Target, a carrier domain-containing protein from Paenibacillus: MLYLNEQVIEETVKNYVKEFDRTTNLLGVTSVRNIIYILTDLENELGFQINDSFVREIKDLTVEKLIEVIPKHLK

Starting antibody Fv: VH: QVQLVQSGAEVKKPGSSVKVSCKASGYTFSDSYIHWVRQAPGQGLEWMGIIYPGSGNTYYNQRFKGRVTITADESTSTAYMELSSLRSEDTAVYYCARQEFLSWYIDYWGQGTLVTVSS VL: DIVMTQTPLSLSVTPGQPASISCRSSQSLLWLNGINFLHWYLQKPGQSPQLLIYKASDRFSGVPDRFSGSGSGTDFTLKISRVEAEDVGVYYCMQNFHNPQTFGQGTKLEIK

Predicted complex (target, then binder):
């Protein structure tokens, strides 16, 4: 369900970032380490695939962009 | 083959600014981070900041107190680091370095750019 | 900031003999999944740094197997089983566990 995925994405980011909204530049508020773990946690929870196509499509590191792009890469 | 080629050495006066360029080739520029790291003569390495060229998003080492600005131009595959209000202590070799989006480490470094700040 | 402390700061080794470099961090670099965010670089004379070891113990592509890394948490070691002339340079440990990323002071390796 789309709204369940959005909730999972926001809750996953909350494990690593205290203050953000959907447009917050995650690289500006957390480390590359945390970005890797946010993405790999989401890969495990949502069953999408992180590949070269995903990386090229996700140009902004924001929750809004994750919500947009992840559904296109579900297994 | 991944390559990072930096602009040439510069001599600057205190209080001025310097902008060092880093041209990337051999990979998709927007899919990797670019770090900037400096090394004062005879000293160790100091991390300055990072950019994700795909979005232009950055994080800076607060030791530079807003004096550093890192930018990227996707059309030329070139990253830039600008350091303002230069002091003699800013004399160093400045490196750009690449980290793939989901890798654990910096894997390729530019050749370095010597910036000398003297009155 | 995480402070990285290397010992020794200078090391002179007879070719063919082992070398060992210690790196201690002011905070644990071990993440909950068992990964240590500690990496080793070599800067040969007149060159840019190059990656040797990542995640404390994994050799980067093309790095000879005489280089090995070990340790976890706050204490890490780089070992060279048999030092060769090409191993001369300054060795740095580096952490990317927290921003800002930080390096140790460096350990200069020379041949006797």
């Amino acid at each position: 369900m789309l709204y369940l995925n959005e909730q999972v994405i926001e809750e996953t980011v909350k494990n690593y970032v205290k203050e953000f909204d959907r447009t917050t530049n995650l690289l500006g508020v957390t480390s590359v380490r945390n970005i890797i773990y946010i993405l790999t946690d989401l890969e495990n929870e949502l069953g999408f695939q992180i590949n070269d196509s995903f990386v090229r499509e996700i140009k902004d590191l924001t929750v809004e962009k994750l919500i947009e792009v992840i559904p296109k890469h579900l297994k | 083959q991944v390559q990072l080629v930096q602009s040439g050495a510069e001599v600057k006066k205190p209080g001025s600014s310097v902008k060092v360029s880093c041209k990337a080739s051999g990979y998709t520029f927007s899919d990797s981070y670019i770090h900037w790291v400096r090394q004062a003569p005879g000293q160790g390495l100091e991390w300055m900041g990072i950019i994700y060229p795909g979005s232009g998003n950055t994080y800076y080492n607060q030791r530079f107190k807003g004096r550093v600005t890192i930018t990227a131009d996707e059309s030329t595959s070139t990253a830039y680091m600008e350091l303002s209000s230069l002091r003699s202590e800013d004399t160093a070799v400045y490196y750009c370095a690449r980290q793939e989006f989901l890798s654990w480490y910096i894997d390729y470094w530019g050749q370095g750019t010597l910036v000398t700040v003297s009155s | 900031d995480i402070v990285m402390t290397q010992t020794p700061l200078s090391l002179s080794v007879t070719p063919g003999q082992p070398a060992s470099i210690s790196c201690r961090s002011s905070q644990s670099l071990l993440w909950l999944n068992g990964i240590n965010f500690l990496h080793w670089y070599l800067q040969k004379p007149g060159q840019s740094p190059q990656l040797l070891i990542y995640k404390a113990s994994d050799r980067f592509s093309g790095v000879p197997d005489r280089f090995s890394g070990s340790g976890s948490g706050t204490d890490f070691t780089l070992k060279i089983s048999r030092v060769e002339a090409e191993d001369v340079g300054v060795y740095y440990c580096m952490q990317n566990f927290h921003n800002p990323q930080t390096f140790g002071q460096g350990t200069k390796l020379e041949i006797k």

Binder residues are labelled HC (heavy chain) or LC (light chain) and numbered sequentially along each chain; unlabelled residues belong to the target. All structures and binding outcomes here were computed, not measured.

The site was largely helical. The heavy-chain loops covered a hydrophobic patch including Leu27, Val32, Ile36, Leu39, Val55 and Leu61, bordered by polar loop residues such as Asn25 and Asp60. The light chain gathered around Arg33 and Tyr37, with Tyr16 and Ser31 nearby.

## Mutant 1: HC Asn57Ala

The verdict on HC Asn57Ala was improved predicted binding. In CDR-H2, the asparagine had hydrogen-bonded to Asn25 and rested against both Asn25 and Leu27. Alanine gave up the bond but still touched both residues. The bond may have been worth little, since a polar group must shed water to form one, while a methyl suits a neighbouring leucine. This mutant became the current lead.

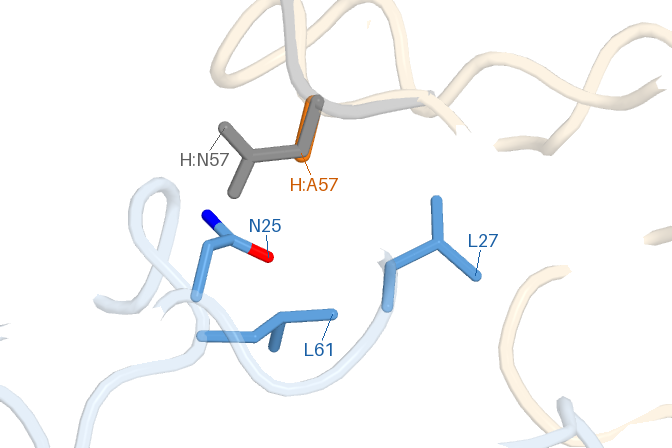
HC Asn57Ala beside Asn25, Leu27 and Leu61, with the old side chain gray, the new one orange and target residues blue. In every panel, a dashed line is a polar contact in that particular model; a bond that most other predictions lack is treated as absent in the text.

## Mutant 2: LC Phe97Leu

LC Phe97Leu amounted to a large downgrade in predicted binding. The CDR-L3 phenylalanine had lain against Arg33 and made a backbone hydrogen bond to it. The leucine mutant could not be placed reliably on the target and was dropped. A flat ring may support arginine's planar guanidinium group better than a branched chain does.

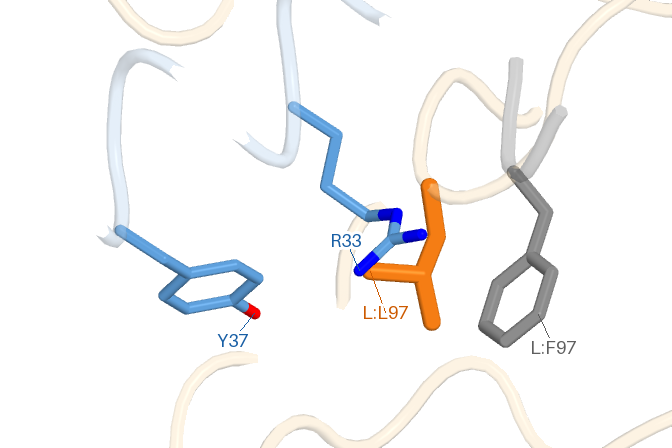
LC Phe97Leu with Arg33 and Tyr37.

## Mutant 3: HC Tyr33Phe

Predicted affinity after HC Tyr33Phe was sharply reduced. This CDR-H1 tyrosine had sat against Leu27 and Val32, and removing only its hydroxyl left the modelled complex uncertain. No hydrogen bond from that hydroxyl to the target had been seen, so the contacts did not explain the loss. The tyrosine stayed.

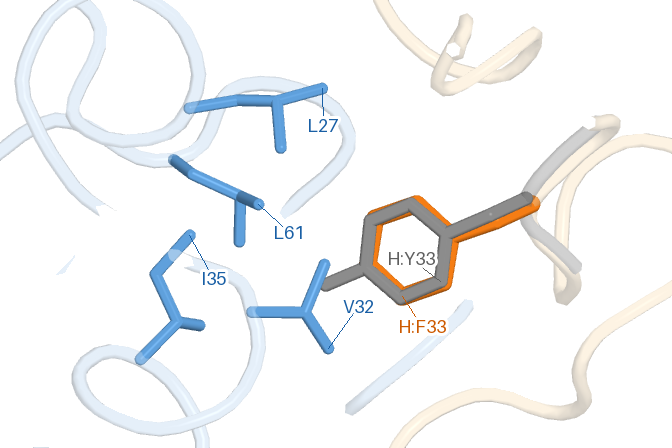
HC Tyr33Phe with Leu27, Val32, Ile35 and Leu61.

## Mutant 4: HC Ile50Leu and HC Tyr52Ile

With HC Ile50Leu and HC Tyr52Ile in place, the binder was predicted to fall far short of the current lead. In the lead's CDR-H2, HC Ile50 touched Leu27, and HC Tyr52 lay against Lys59 and Leu61. The mutant gave no dependable binding geometry. Both replacements were hydrophobic, so altered shape was a plausible cause, but neither could be blamed individually. Neither was kept.

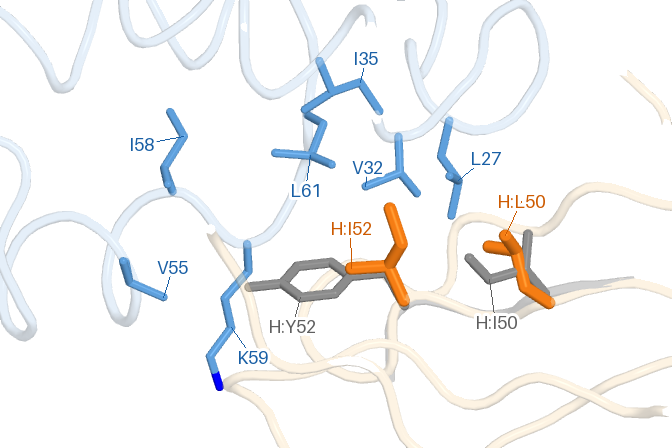
HC Ile50Leu and HC Tyr52Ile laid onto the earlier design's pose, with target residues including Leu27, Lys59 and Leu61.

## Mutant 5: LC Ile35Val

The LC Ile35Val mutant was compared with the current lead, and its predicted binding was judged about equivalent. Isoleucine and valine alike only grazed Tyr37 from this CDR-L1 position, which probably made one carbon dispensable. Elsewhere, HC Trp104 lost its contact with Ile36 at no evident cost. The substitution was not carried forward.

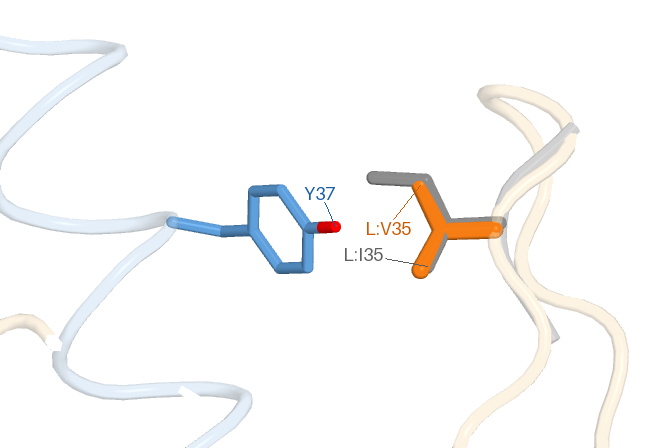
LC Ile35Val beside Tyr37.

## Mutant 6: LC Asn33Lys

The verdict on LC Asn33Lys was much weaker predicted binding. The CDR-L1 asparagine had both touched Tyr37 and hydrogen-bonded to it. With lysine, no trustworthy arrangement emerged. Lysine is longer, charged and unable to accept a hydrogen bond through its side chain, so it probably could not replace the short amide. Asparagine was retained.

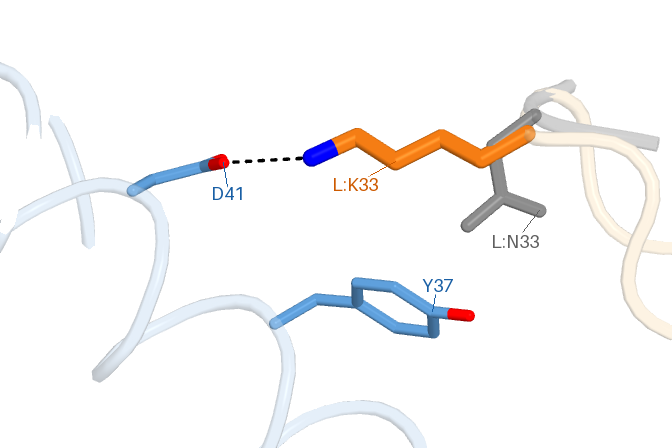
LC Asn33Lys with Tyr37 and Asp41.

## Mutant 7: HC Tyr59Thr

HC Tyr59Thr counted as a downgrade to predicted binding. The CDR-H2 tyrosine had covered Gly28, where the absence of a side chain lets a ring approach the backbone. Threonine may have been too short to do likewise, although the mutant's placement was too uncertain to confirm this. The current lead stood.

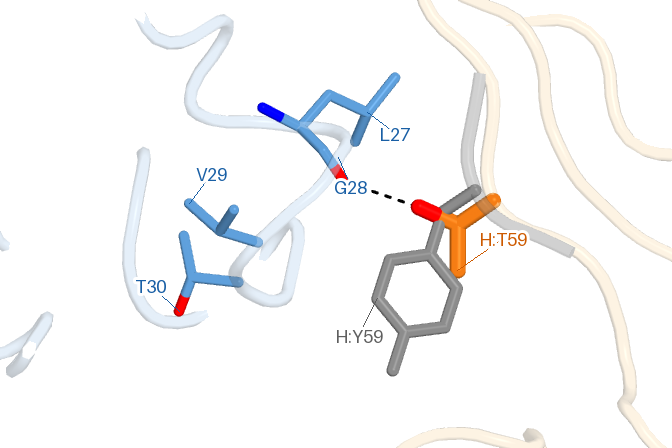
HC Tyr59Thr with Leu27, Gly28, Val29 and Thr30.

## Mutant 8: HC Asp31Thr and LC Trp31Phe

Modelled affinity after HC Asp31Thr and LC Trp31Phe was improved. In CDR-H1, aspartate had touched Val55, whereas threonine reached both Val55 and Arg56. In CDR-L1, phenylalanine preserved tryptophan's contacts with Arg33 and Tyr37 but let go of Tyr16.

An uncharged, methyl-bearing threonine may be a better neighbour for valine, and the smaller ring may have fitted more easily. Because the substitutions arrived together, the credit could not be divided. Both entered the current lead.

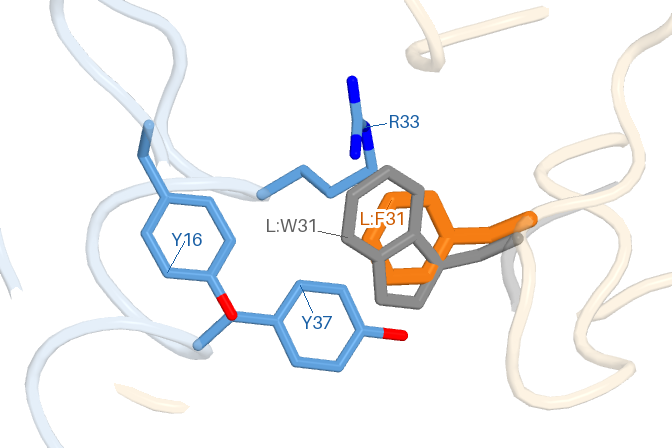
LC Trp31Phe with Tyr16, Arg33 and Tyr37.

## Mutant 9: LC Asn99Thr

With LC Asn99Thr in place, the binder was expected to underperform the current lead by a wide margin. The CDR-L3 asparagine had rested against Ser31, and the mutant's contacts could not be assigned with confidence. Threonine branches close to the backbone and might have disturbed the loop, but the Ser31 contact alone did not explain so large an effect. The mutant was set aside.

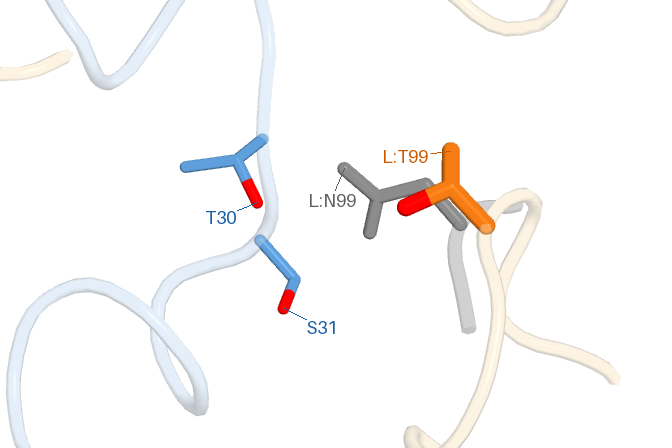
LC Asn99Thr laid onto the earlier design's pose, with Thr30 and Ser31.

## Mutant 10: HC Trp104His

Set against the current lead, the HC Trp104His mutant was judged better in predicted binding. The CDR-H3 tryptophan had pressed against Ile36 and Tyr37. Histidine instead hydrogen-bonded to Tyr37, while HC Leu102 picked up contact with Ile36. The loop seemed to have divided the work more suitably, with a polar ring serving the tyrosine and a leucine covering the isoleucine. The substitution was carried forward.

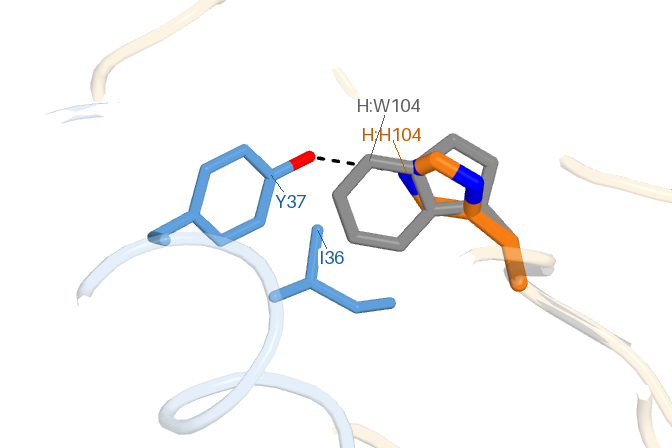
HC Trp104His with Ile36 and Tyr37.

## Mutant 11: HC Ser103Gly and LC Phe97Leu

The verdict on HC Ser103Gly with LC Phe97Leu was greatly reduced predicted binding. Glycine in CDR-H3, like serine before it, only brushed Val32 and Ile36, and leucine kept both the packing and the backbone hydrogen bond with Arg33. The visible losses lay elsewhere, as HC Thr31 parted from Arg56 and LC Asn99 from Ser31.

Glycine may have loosened its loop, but LC Phe97Leu had already fared badly alone and could have been enough here. Neither was adopted.

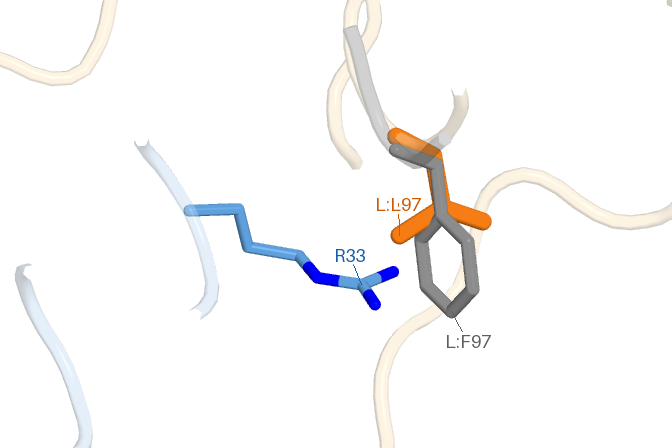
LC Phe97Leu beside Arg33.

## Mutant 12: HC Gln99Phe

HC Gln99Phe was a steep downgrade in computed binding. The CDR-H3 glutamine had made only marginal contact with Val32, and the mutant had no well-defined position on the target. Sparse target contact need not mean spare room, and a rigid ring may have crowded the neighbouring binder loops. Glutamine remained.

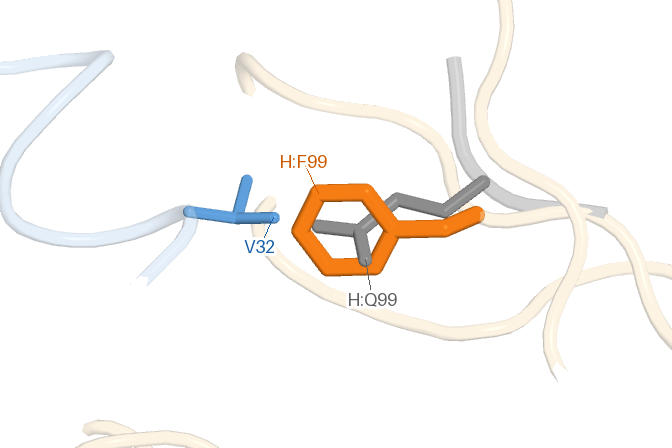
HC Gln99Phe laid onto the earlier design's pose, with Val32.

## Mutant 13: LC Leu32Lys

Predicted affinity after LC Leu32Lys was improved. The CDR-L1 leucine had made no consistent contact with the target, whereas lysine hydrogen-bonded to Tyr16. Its long, flexible chain probably let the terminal amine reach the tyrosine hydroxyl, engaging a residue released in mutant 8. This became the current lead.

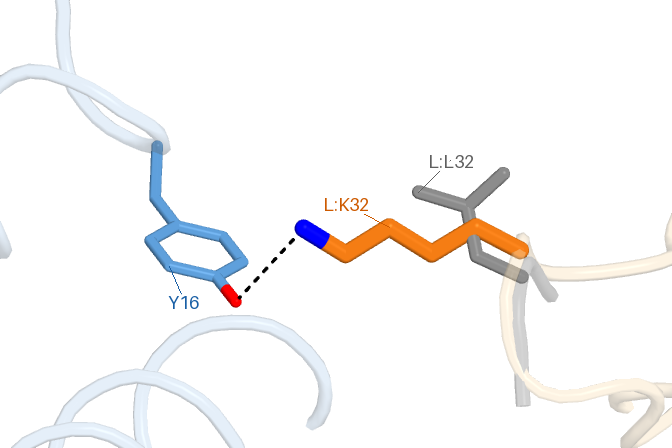
LC Leu32Lys beside Tyr16.

## Mutant 14: HC Tyr33Ala

With HC Tyr33Ala in place, the binder was predicted to roughly match the current lead. Alanine abandoned the tyrosine's contacts with Leu27 and Val32, but others appeared: HC Tyr52 met Leu27, HC Tyr59 met Thr30, and HC Phe101 met Ile35. Meanwhile, HC Thr31 lost Arg56, and Asn25 lost both its hydrogen bond with HC Ser55 and its contact with HC Ala57.

Repacking may have offset the missing ring. Why phenylalanine had been so much more damaging, albeit in an earlier lead, remained unexplained. The alanine was not kept.

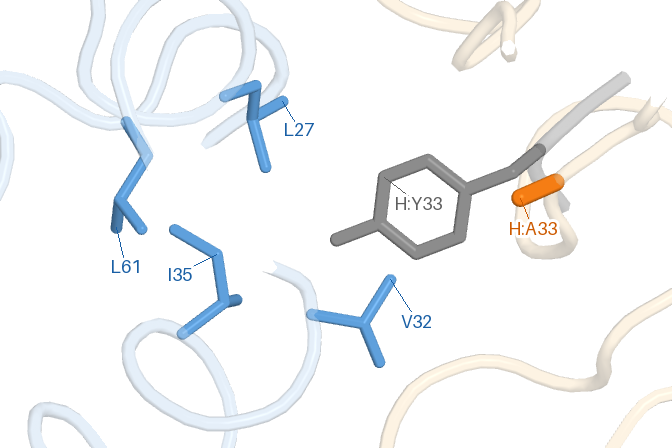
HC Tyr33Ala with Leu27, Val32, Ile35 and Leu61.

## Mutant 15: HC Ser55Ala

The HC Ser55Ala mutant was weighed against the current lead, and its predicted binding was judged worse. The CDR-H2 serine had hydrogen-bonded to Asn25 and touched Asp60. Alanine kept the Asp60 contact and formed a backbone-to-backbone hydrogen bond with Lys59, while HC Tyr52 gained contact with Leu61.

However, the Asn25 bond disappeared, as did the salt bridge from framework residue HC Glu74 to Lys59 and the bond from LC Lys32 to Tyr16. These polar losses probably outweighed the gains, and serine stayed.

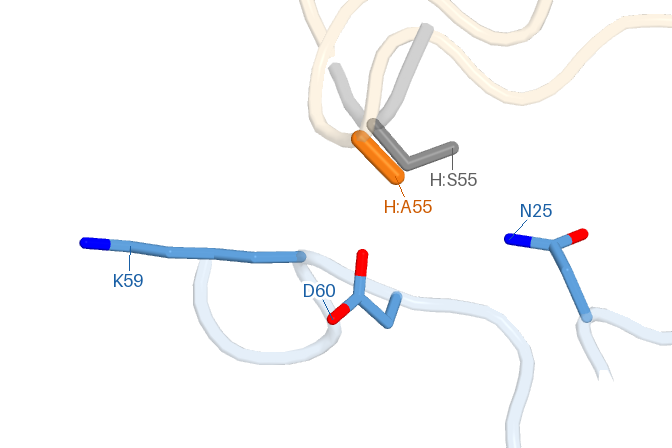
HC Ser55Ala with Asn25, Lys59 and Asp60.

## What the target wants from a binder

The best design overall was mutant 13, carrying HC Asp31Thr, HC Asn57Ala, HC Trp104His, LC Trp31Phe and LC Leu32Lys. Its interface was modelled with confidence, and its predicted binding was far better than that of the starting design.

Final sequence: VH: QVQLVQSGAEVKKPGSSVKVSCKASGYTFSTSYIHWVRQAPGQGLEWMGIIYPGSGATYYNQRFKGRVTITADESTSTAYMELSSLRSEDTAVYYCARQEFLSHYIDYWGQGTLVTVSS VL: DIVMTQTPLSLSVTPGQPASISCRSSQSLLFKNGINFLHWYLQKPGQSPQLLIYKASDRFSGVPDRFSGSGSGTDFTLKISRVEAEDVGVYYCMQNFHNPQTFGQGTKLEIK

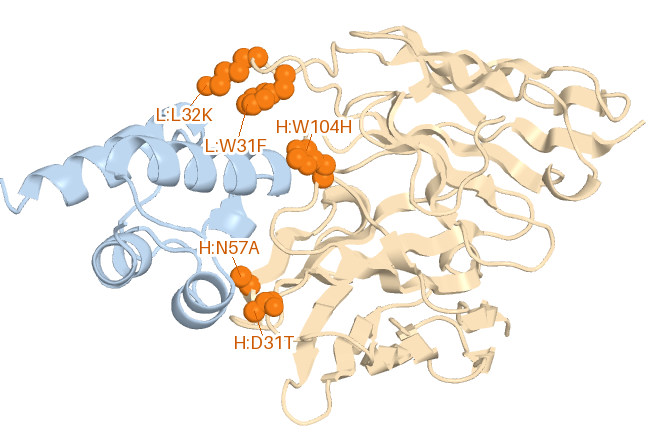
The whole final complex, with the target pale blue, the binder pale orange and side chains that differ from the start as orange spheres.

The predictions favored a hydrophobic centre ringed by well-placed polar groups. HC Phe101 and HC Leu102 covered the patch around Ile36, Leu39, Ile50, Val55 and Leu61, although neither was varied. Aromatic rings were preferred at LC 97 against Arg33 and at HC 59 over Gly28. The target's tyrosines were best served by hydrogen-bond partners: LC Asn33 and HC His104 for Tyr37, and LC Lys32 for Tyr16. Near Asn25, serine was favored at HC 55 but alanine at HC 57. HC Thr31 and LC Phe31 were supported only as a pair.

The predictions argued against lysine at LC 33, threonine at LC 99, phenylalanine at HC 33 or HC 99, and HC Ile50Leu combined with HC Tyr52Ile. Chemical similarity was a poor guide to safety here, since several conservative substitutions carried large predicted costs.